Side-chain swaps in a nanobody against tyrosine--tRNA ligase

The target was tyrosine--tRNA ligase from the TACK group, possibly a single domain of the enzyme.

Target sequence: MIEAKMSKSRPGGAIFIHDSPETIIRKVRGAFCPPREVELNPVMELAKYVVFRDRREPLVVVNRKTGEKLVFNSYSELEDAYVRGRVHPLDLKLTIAEELIRVLEPARRYFLEGAGRRYLEEMREIRITR

Starting nanobody sequence, numbered consecutively along the chain: QVQLQESGGGLVQPGGSLRLSCIASGRTSDINSMGWFRQVPGKERTFVSGINFIDDETYYVNSVKGRFTISRDRAKNTVYLQMNSLKPEDTAVYYCAAQSLYSYDYYWGQGTQVTVSS

In silico complex, binder last:
Amino acid sequence: MIEAKMSKSRPGGAIFIHDSPETIIRKVRGAFCPPREVELNPVMELAKYVVFRDRREPLVVVNRKTGEKLVFNSYSELEDAYVRGRVHPLDLKLTIAEELIRVLEPARRYFLEGAGRRYLEEMREIRITR
Amino acid sequence: QVQLQESGGGLVQPGGSLRLSCIASGRTSDINSMGWFRQVPGKERTFVSGINFIDDETYYVNSVKGRFTISRDRAKNTVYLQMNSLKPEDTAVYYCAAQSLYSYDYYWGQGTQVTVSS
Repeated sequence: MIEAKMSKSRPGGAIFIHDSPETIIRKVRGAFCPPREVELNPVMELAKYVVFRDRREPLVVVNRKTGEKLVFNSYSELEDAYVRGRVHPLDLKLTIAEELIRVLEPARRYFLEGAGRRYLEEMREIRITR
Repeated sequence: QVQLQESGGGLVQPGGSLRLSCIASGRTSDINSMGWFRQVPGKERTFVSGINFIDDETYYVNSVKGRFTISRDRAKNTVYLQMNSLKPEDTAVYYCAAQSLYSYDYYWGQGTQVTVSS
């Protein structure tokens, strides 16, 4: 299971496998996401290492102001478009949050409904009491 | 509906220091991050440093890491960029920027010139 992190130094900025869809959206929306900047961009990091990791279909980013659809067959295409300012940070955030929810759903289901729930509860007790 | 006012630019010799300030006014409650970009004539504006208001995490491009420090004063709605050990390649117009949490608005100041020269 992959834990996706938006902040290397703060636990509260990490996206956990057991986070609800609402929590994932909130965390991604609040993430640092400067326009045109890729290297210092937690949202682009999530796109590269989680959304595009095993992806078999293109990523579609919709400009919410205009309805324009941009289609990316690889992370490199998304990266180029972002550097050129063709993708607005808010549109990127919303798209990546939706894709994270989808990608993480099987793991989330395992930990909330299946055999993994016991391990999750044990982890929570240890961290809360410490 | 957000106005950004930069100050603190100027002419300094290599190795010198400057402190840039950016005061935000207007509807500042939706701002989730602020930062600094810089622009050299004939080039596009590039990211320098930023701070995320949600978790206070700071970001620096490699060329300024260890020399520049970003900070904020929440009570004054002000963000600072302390620039130490300045080099001629730091010469640029520095722009303050603010990003909205819930809208497409990305706010820019008018810029302040920093010149590092003998």

Nothing was measured experimentally; all structures and binding effects were computational predictions.

Round 1 made two swaps in the binder, N52F in CDR2 and Y104P in CDR3. The variant's predicted affinity was far lower than that of the starting design. N52 had hydrogen-bonded to the backbone of target G30 and rested against target F32, while Y104 had engaged target R64, K65, H88, L90 and D91. Phenylalanine lacks asparagine's polar group, and proline has neither a long side chain nor a backbone NH, so either could have done harm. The variant could not be placed reliably, which left the cause uncertain.

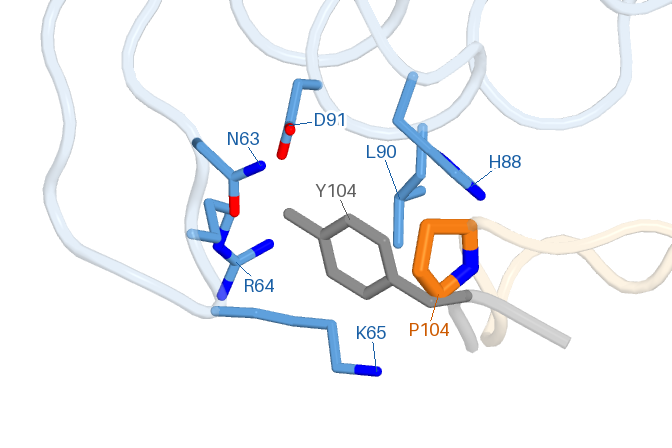
Y104P is shown with the variant laid onto the earlier pose, the old side chain in gray, the new one in orange, and target residues including R64, H88 and D91 in blue. Here and below, any dashes link polar atoms that lie close in one sampled model; a bond that most other predictions lack is treated as absent in the text.

Round 2 tried Y104Q on the starting design. For this swap, predicted binding was higher, and the variant became the running best. Glutamine gave up the ring's contacts with target R64 and L90, but stayed against K65 and H88, kept a hydrogen bond to D91 and added one to N63. A flexible amide apparently suited this polar patch. Elsewhere, binder N32 and Q99 gained hydrogen bonds to the target's G30 backbone and K93, respectively, and binder D105 formed a salt bridge with target K65.

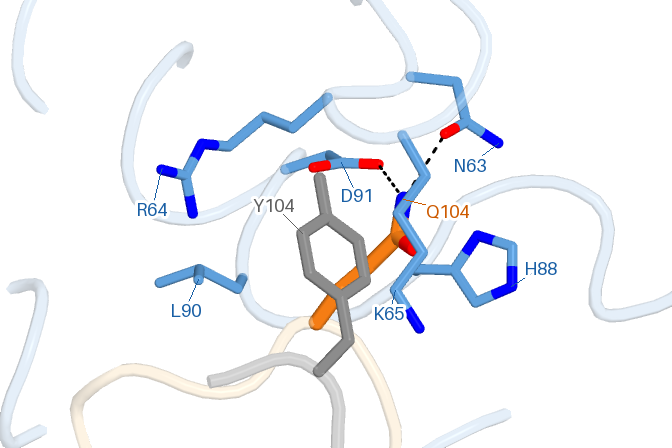
Y104Q is shown among target N63, K65, H88 and D91.

Round 3 combined Q99E and Y102E in CDR3. The prediction was a probable wash, and neither was kept. At binder position 99, hydrogen bonds to the target's C33 backbone and K93 gave way to a salt bridge with K93. E102 lost the tyrosine's contact with target R29, and binder N32 and Q104 also shed contacts. Gains and losses may have cancelled.

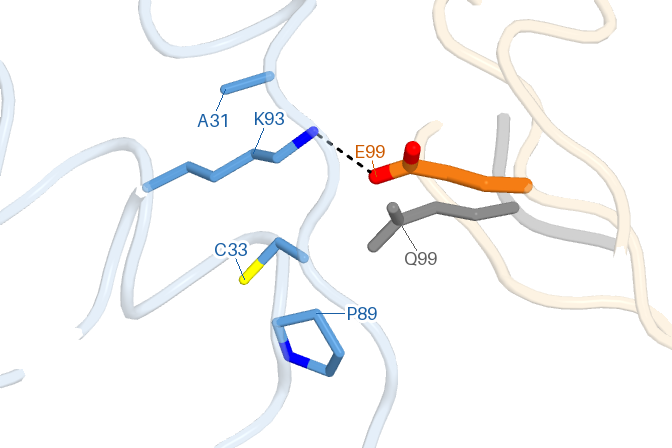
Q99E is shown with target C33, P89 and K93.

Round 4 paired Q99E with N32I in CDR1. This variant's computed affinity was higher than that of the running best, and both swaps were carried forward. E99 again paired its negative charge with target K93. I32 gave up the hydrogen bond to target G30 and only grazed that region, while binder Y106 gained contact with target C33 and binder D105 lost its salt bridge. The new charge pair was a plausible contributor, but neither swap was tested alone.

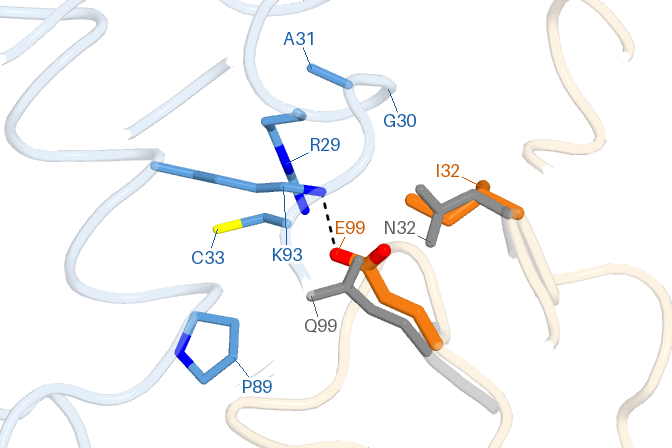
Q99E and N32I are shown with target R29, G30, C33 and K93.

Round 5 introduced I51F and N52R in CDR2. For this pair, modelled binding was far lower, and the running best stood. I51 had only brushed target F32, and F51 found no lasting partner. R52 lost the asparagine's hydrogen bond to target G30 and its close fit against F32, and binder I54 also left G30. A long cation may have been ill suited to a site near target R10, although the bulkier F51 could also have disturbed the loop.

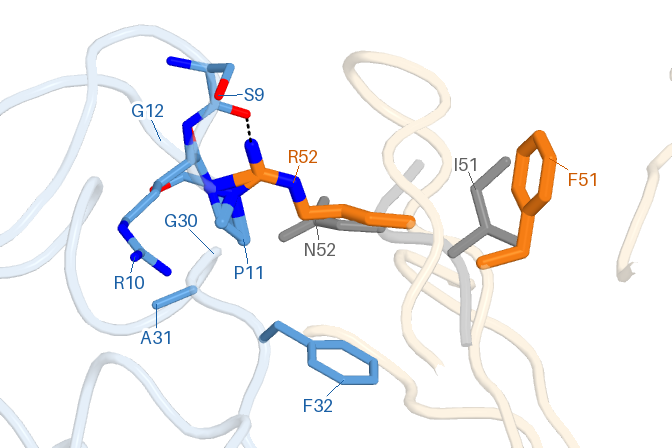
N52R and I51F are shown with target R10, G30 and F32.

Round 6 made D55S and Y59W, also in CDR2. The prediction was a large impairment, and both were dropped. D55 had made only glancing contact with target G12, whereas Y59 had lain against target F32 and P42. The larger indole may not have fitted there, but no dependable model of the complex emerged to show it.

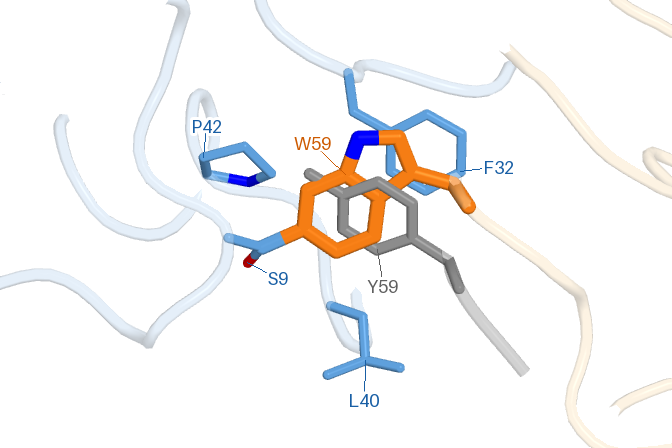
Y59W is shown with target F32, L40 and P42.

Round 7 tested Y106W in CDR3. The variant's expected affinity exceeded that of the running best, which it replaced. Tryptophan preserved the hydrogen bond to the target's C33 backbone and the packing against C33, P34, P35 and P89, and it also reached target F32. The indole probably covered this proline-rich surface more fully while still supplying a hydrogen-bond donor. Next door, binder D105 shifted its packing from target H88 to P89.

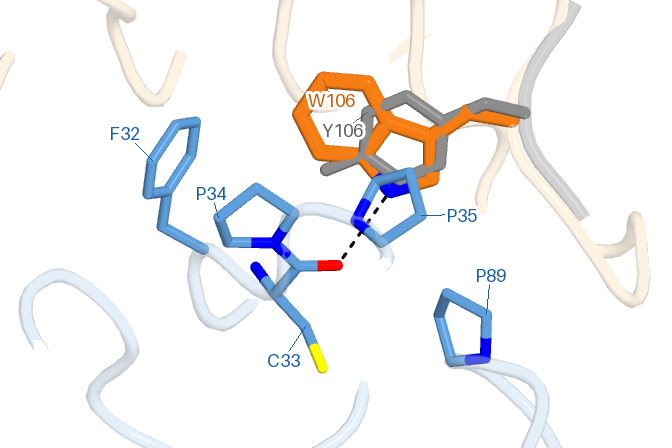
Y106W is shown with target F32, C33, P34, P35 and P89.

Round 8 restored two original residues through Q104Y and W106Y. For this pair, predicted binding was lower, so Q104 and W106 stayed. Y104 touched a broad stretch of the target but lacked the hydrogen bonds to N63 and the L90 backbone. Y106 kept its bond to target C33 but no longer lay against F32, C33 or P34. The result agreed with the single swaps of rounds 2 and 7.

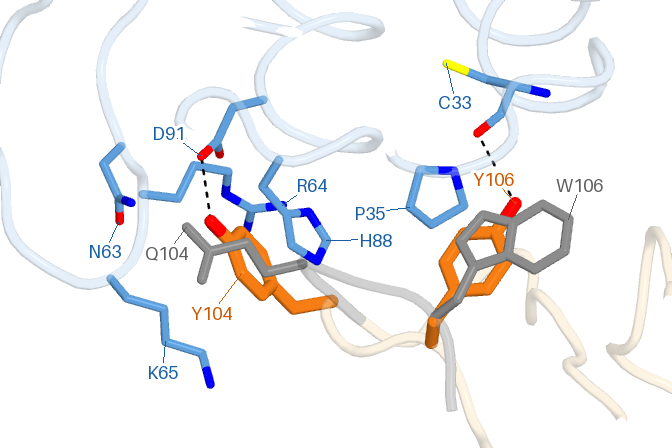
Q104Y and W106Y are shown with target C33, P35, N63, H88 and D91.

Round 9 tried D105V in CDR3. The computed result was a probable impairment, and aspartate was retained. D105 had hydrogen-bonded to target H88 and leaned on P89, whereas valine held no stable contact. The neighboring binder residue Q104 gained packing against target L90 but lost its hydrogen bonds to N63 and the L90 backbone. The aspartate therefore seemed to help position the loop as well as bind the target.

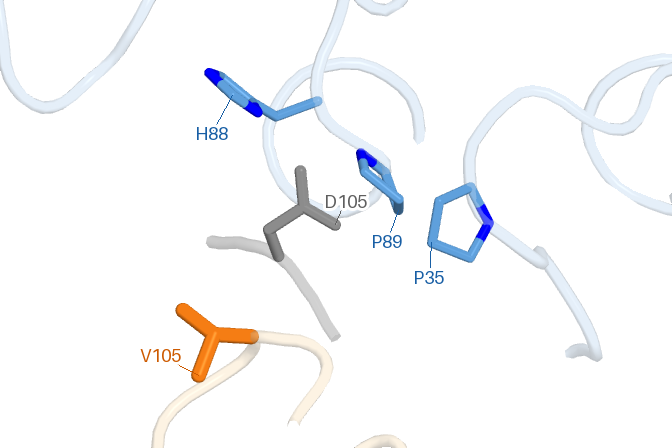
D105V is shown with target P35, H88 and P89.

Round 10 reversed a charge with E99R. Predicted affinity fell far below that of the running best, and the swap was discarded. E99 had formed a salt bridge with target K93, so arginine would have set one cation beside another. Repulsion and extra bulk were reasonable explanations, though the variant's position on the target remained unresolved.

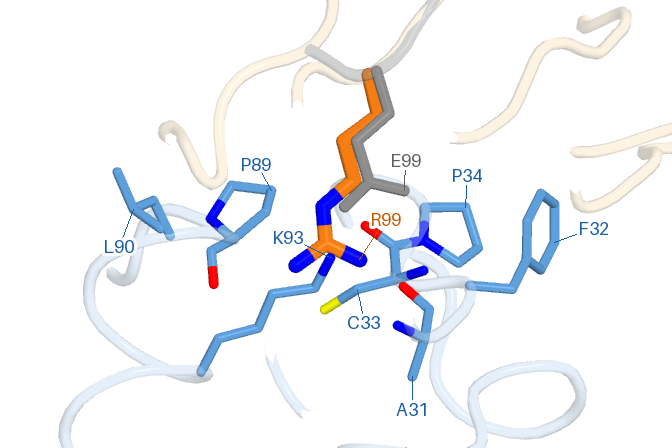
E99R is shown with the variant laid onto the earlier pose, near target C33, P89 and K93.

Round 11 lengthened a CDR2 side chain with D55E. For this swap, computed binding was steady, and it was not adopted. Aspartate had skimmed target K8 and R10, while glutamate settled against target G12 and G13. The added contact at this edge of the interface appeared to be worth little.

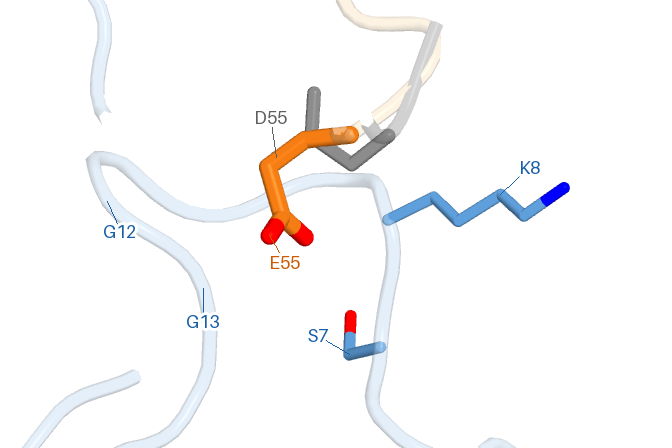
D55E is shown with target K8, G12 and G13.

Round 12 placed a ring in CDR2 with G50F. A large impairment was predicted, and glycine stayed. Phenylalanine pressed against target F32, which glycine had scarcely reached, but binder S33, F37 and F47 lost their contacts with target F32, P35 and P34, respectively. The ring probably acted as a wedge, holding apart surfaces that had fitted together.

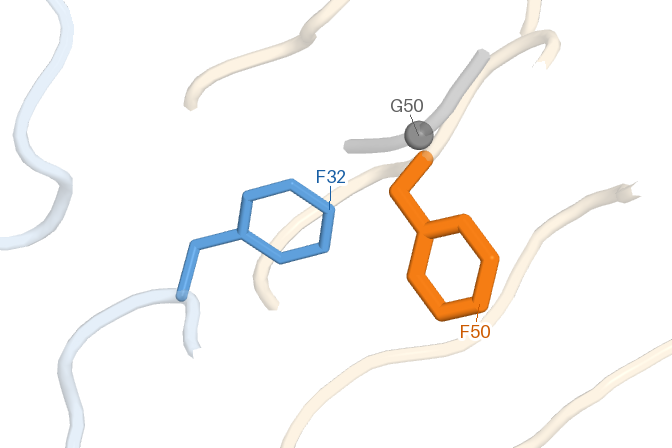
G50F is shown beside target F32.

Round 13 removed a hydroxyl in CDR3 with Y102F. The variant's modelled affinity was about the same as that of the running best, which was kept. Both rings lay only loosely near target R29 and L90, and the tyrosine's faint contact with target R64 seemed dispensable.

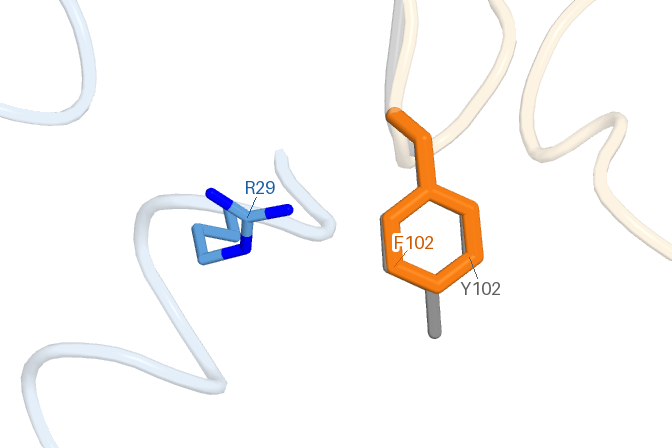
Y102F is shown beside target R29.

Round 14 joined S33P in CDR1 with D56R in CDR2. For this pair, expected binding was lower, and neither was carried forward. Proline still met target F32, as serine had, but binder N52 lost its contact with that ring. R56 forfeited the aspartate's salt bridge with target R10. Either a disturbed fit around F32 or repulsion between the arginines could have accounted for the decline.

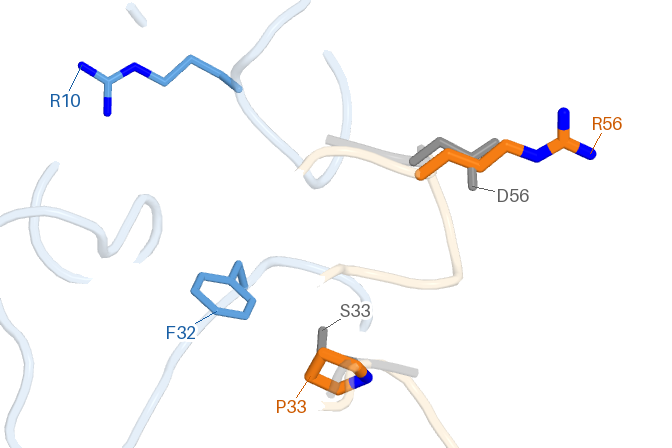
S33P and D56R are shown with target R10 and F32.

Round 15 tried D56Q alone. The prediction was a probable wash, leaving the running best unchanged. The salt bridge to target R10 disappeared again, while binder E99 gained a hydrogen bond to the target's C33 backbone. The bridge was apparently either minor or compensated, so its loss alone was unlikely to explain round 14.

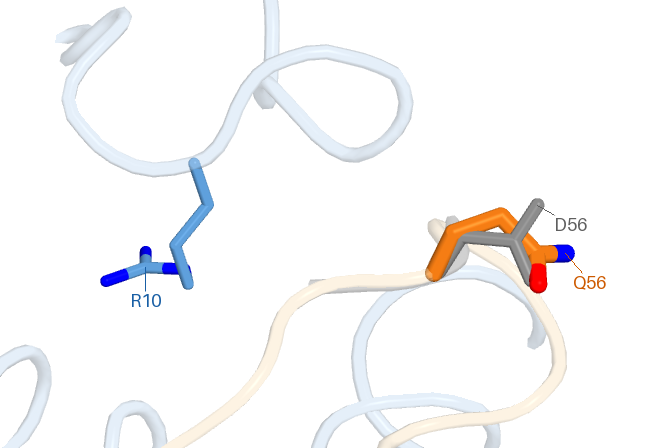
D56Q is shown beside target R10.

The best design overall was the one from round 7, carrying N32I, Q99E, Y104Q and Y106W. Its predicted binding was far better than that of the starting nanobody, and its interface was modelled with confidence.

Final nanobody sequence: QVQLQESGGGLVQPGGSLRLSCIASGRTSDIISMGWFRQVPGKERTFVSGINFIDDETYYVNSVKGRFTISRDRAKNTVYLQMNSLKPEDTAVYYCAAESLYSQDWYWGQGTQVTVSS

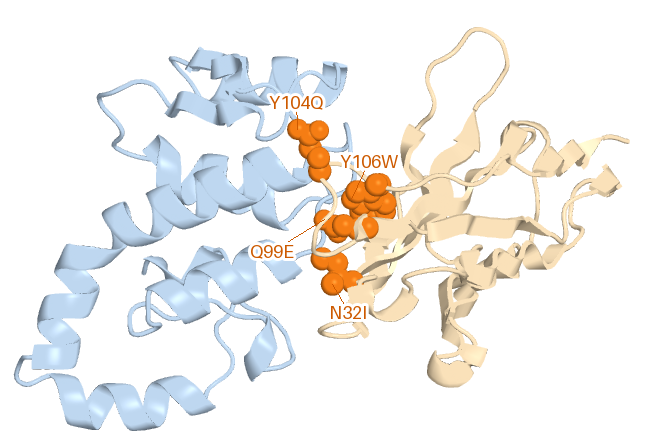
The whole final complex is shown with the target in pale blue, the binder in pale orange, and the side chains that differ from the start as orange spheres.

The predictions favored a binder that fitted closely around the target's F32 to P35 loop and met the adjoining polar patch with complementary groups. In CDR3, that meant tryptophan at 106 across the target's prolines, glutamine at 104 toward target N63 and D91, and aspartate at 105 beside target H88. Glutamate at 99 faced target K93, although its benefit appeared only together with isoleucine at 32. Binder S33, F37, F47, N52 and Y59 completed the fit around the target loop, while positions 55, 56 and 102 tolerated mild swaps without gain.

The predictions disfavored a bulky ring at binder position 50, arginine at 99 and valine at 105. With less certainty, because the swaps came in pairs, they also argued against larger residues at 51, 52 and 59, proline at 33 or 104, and arginine at 56.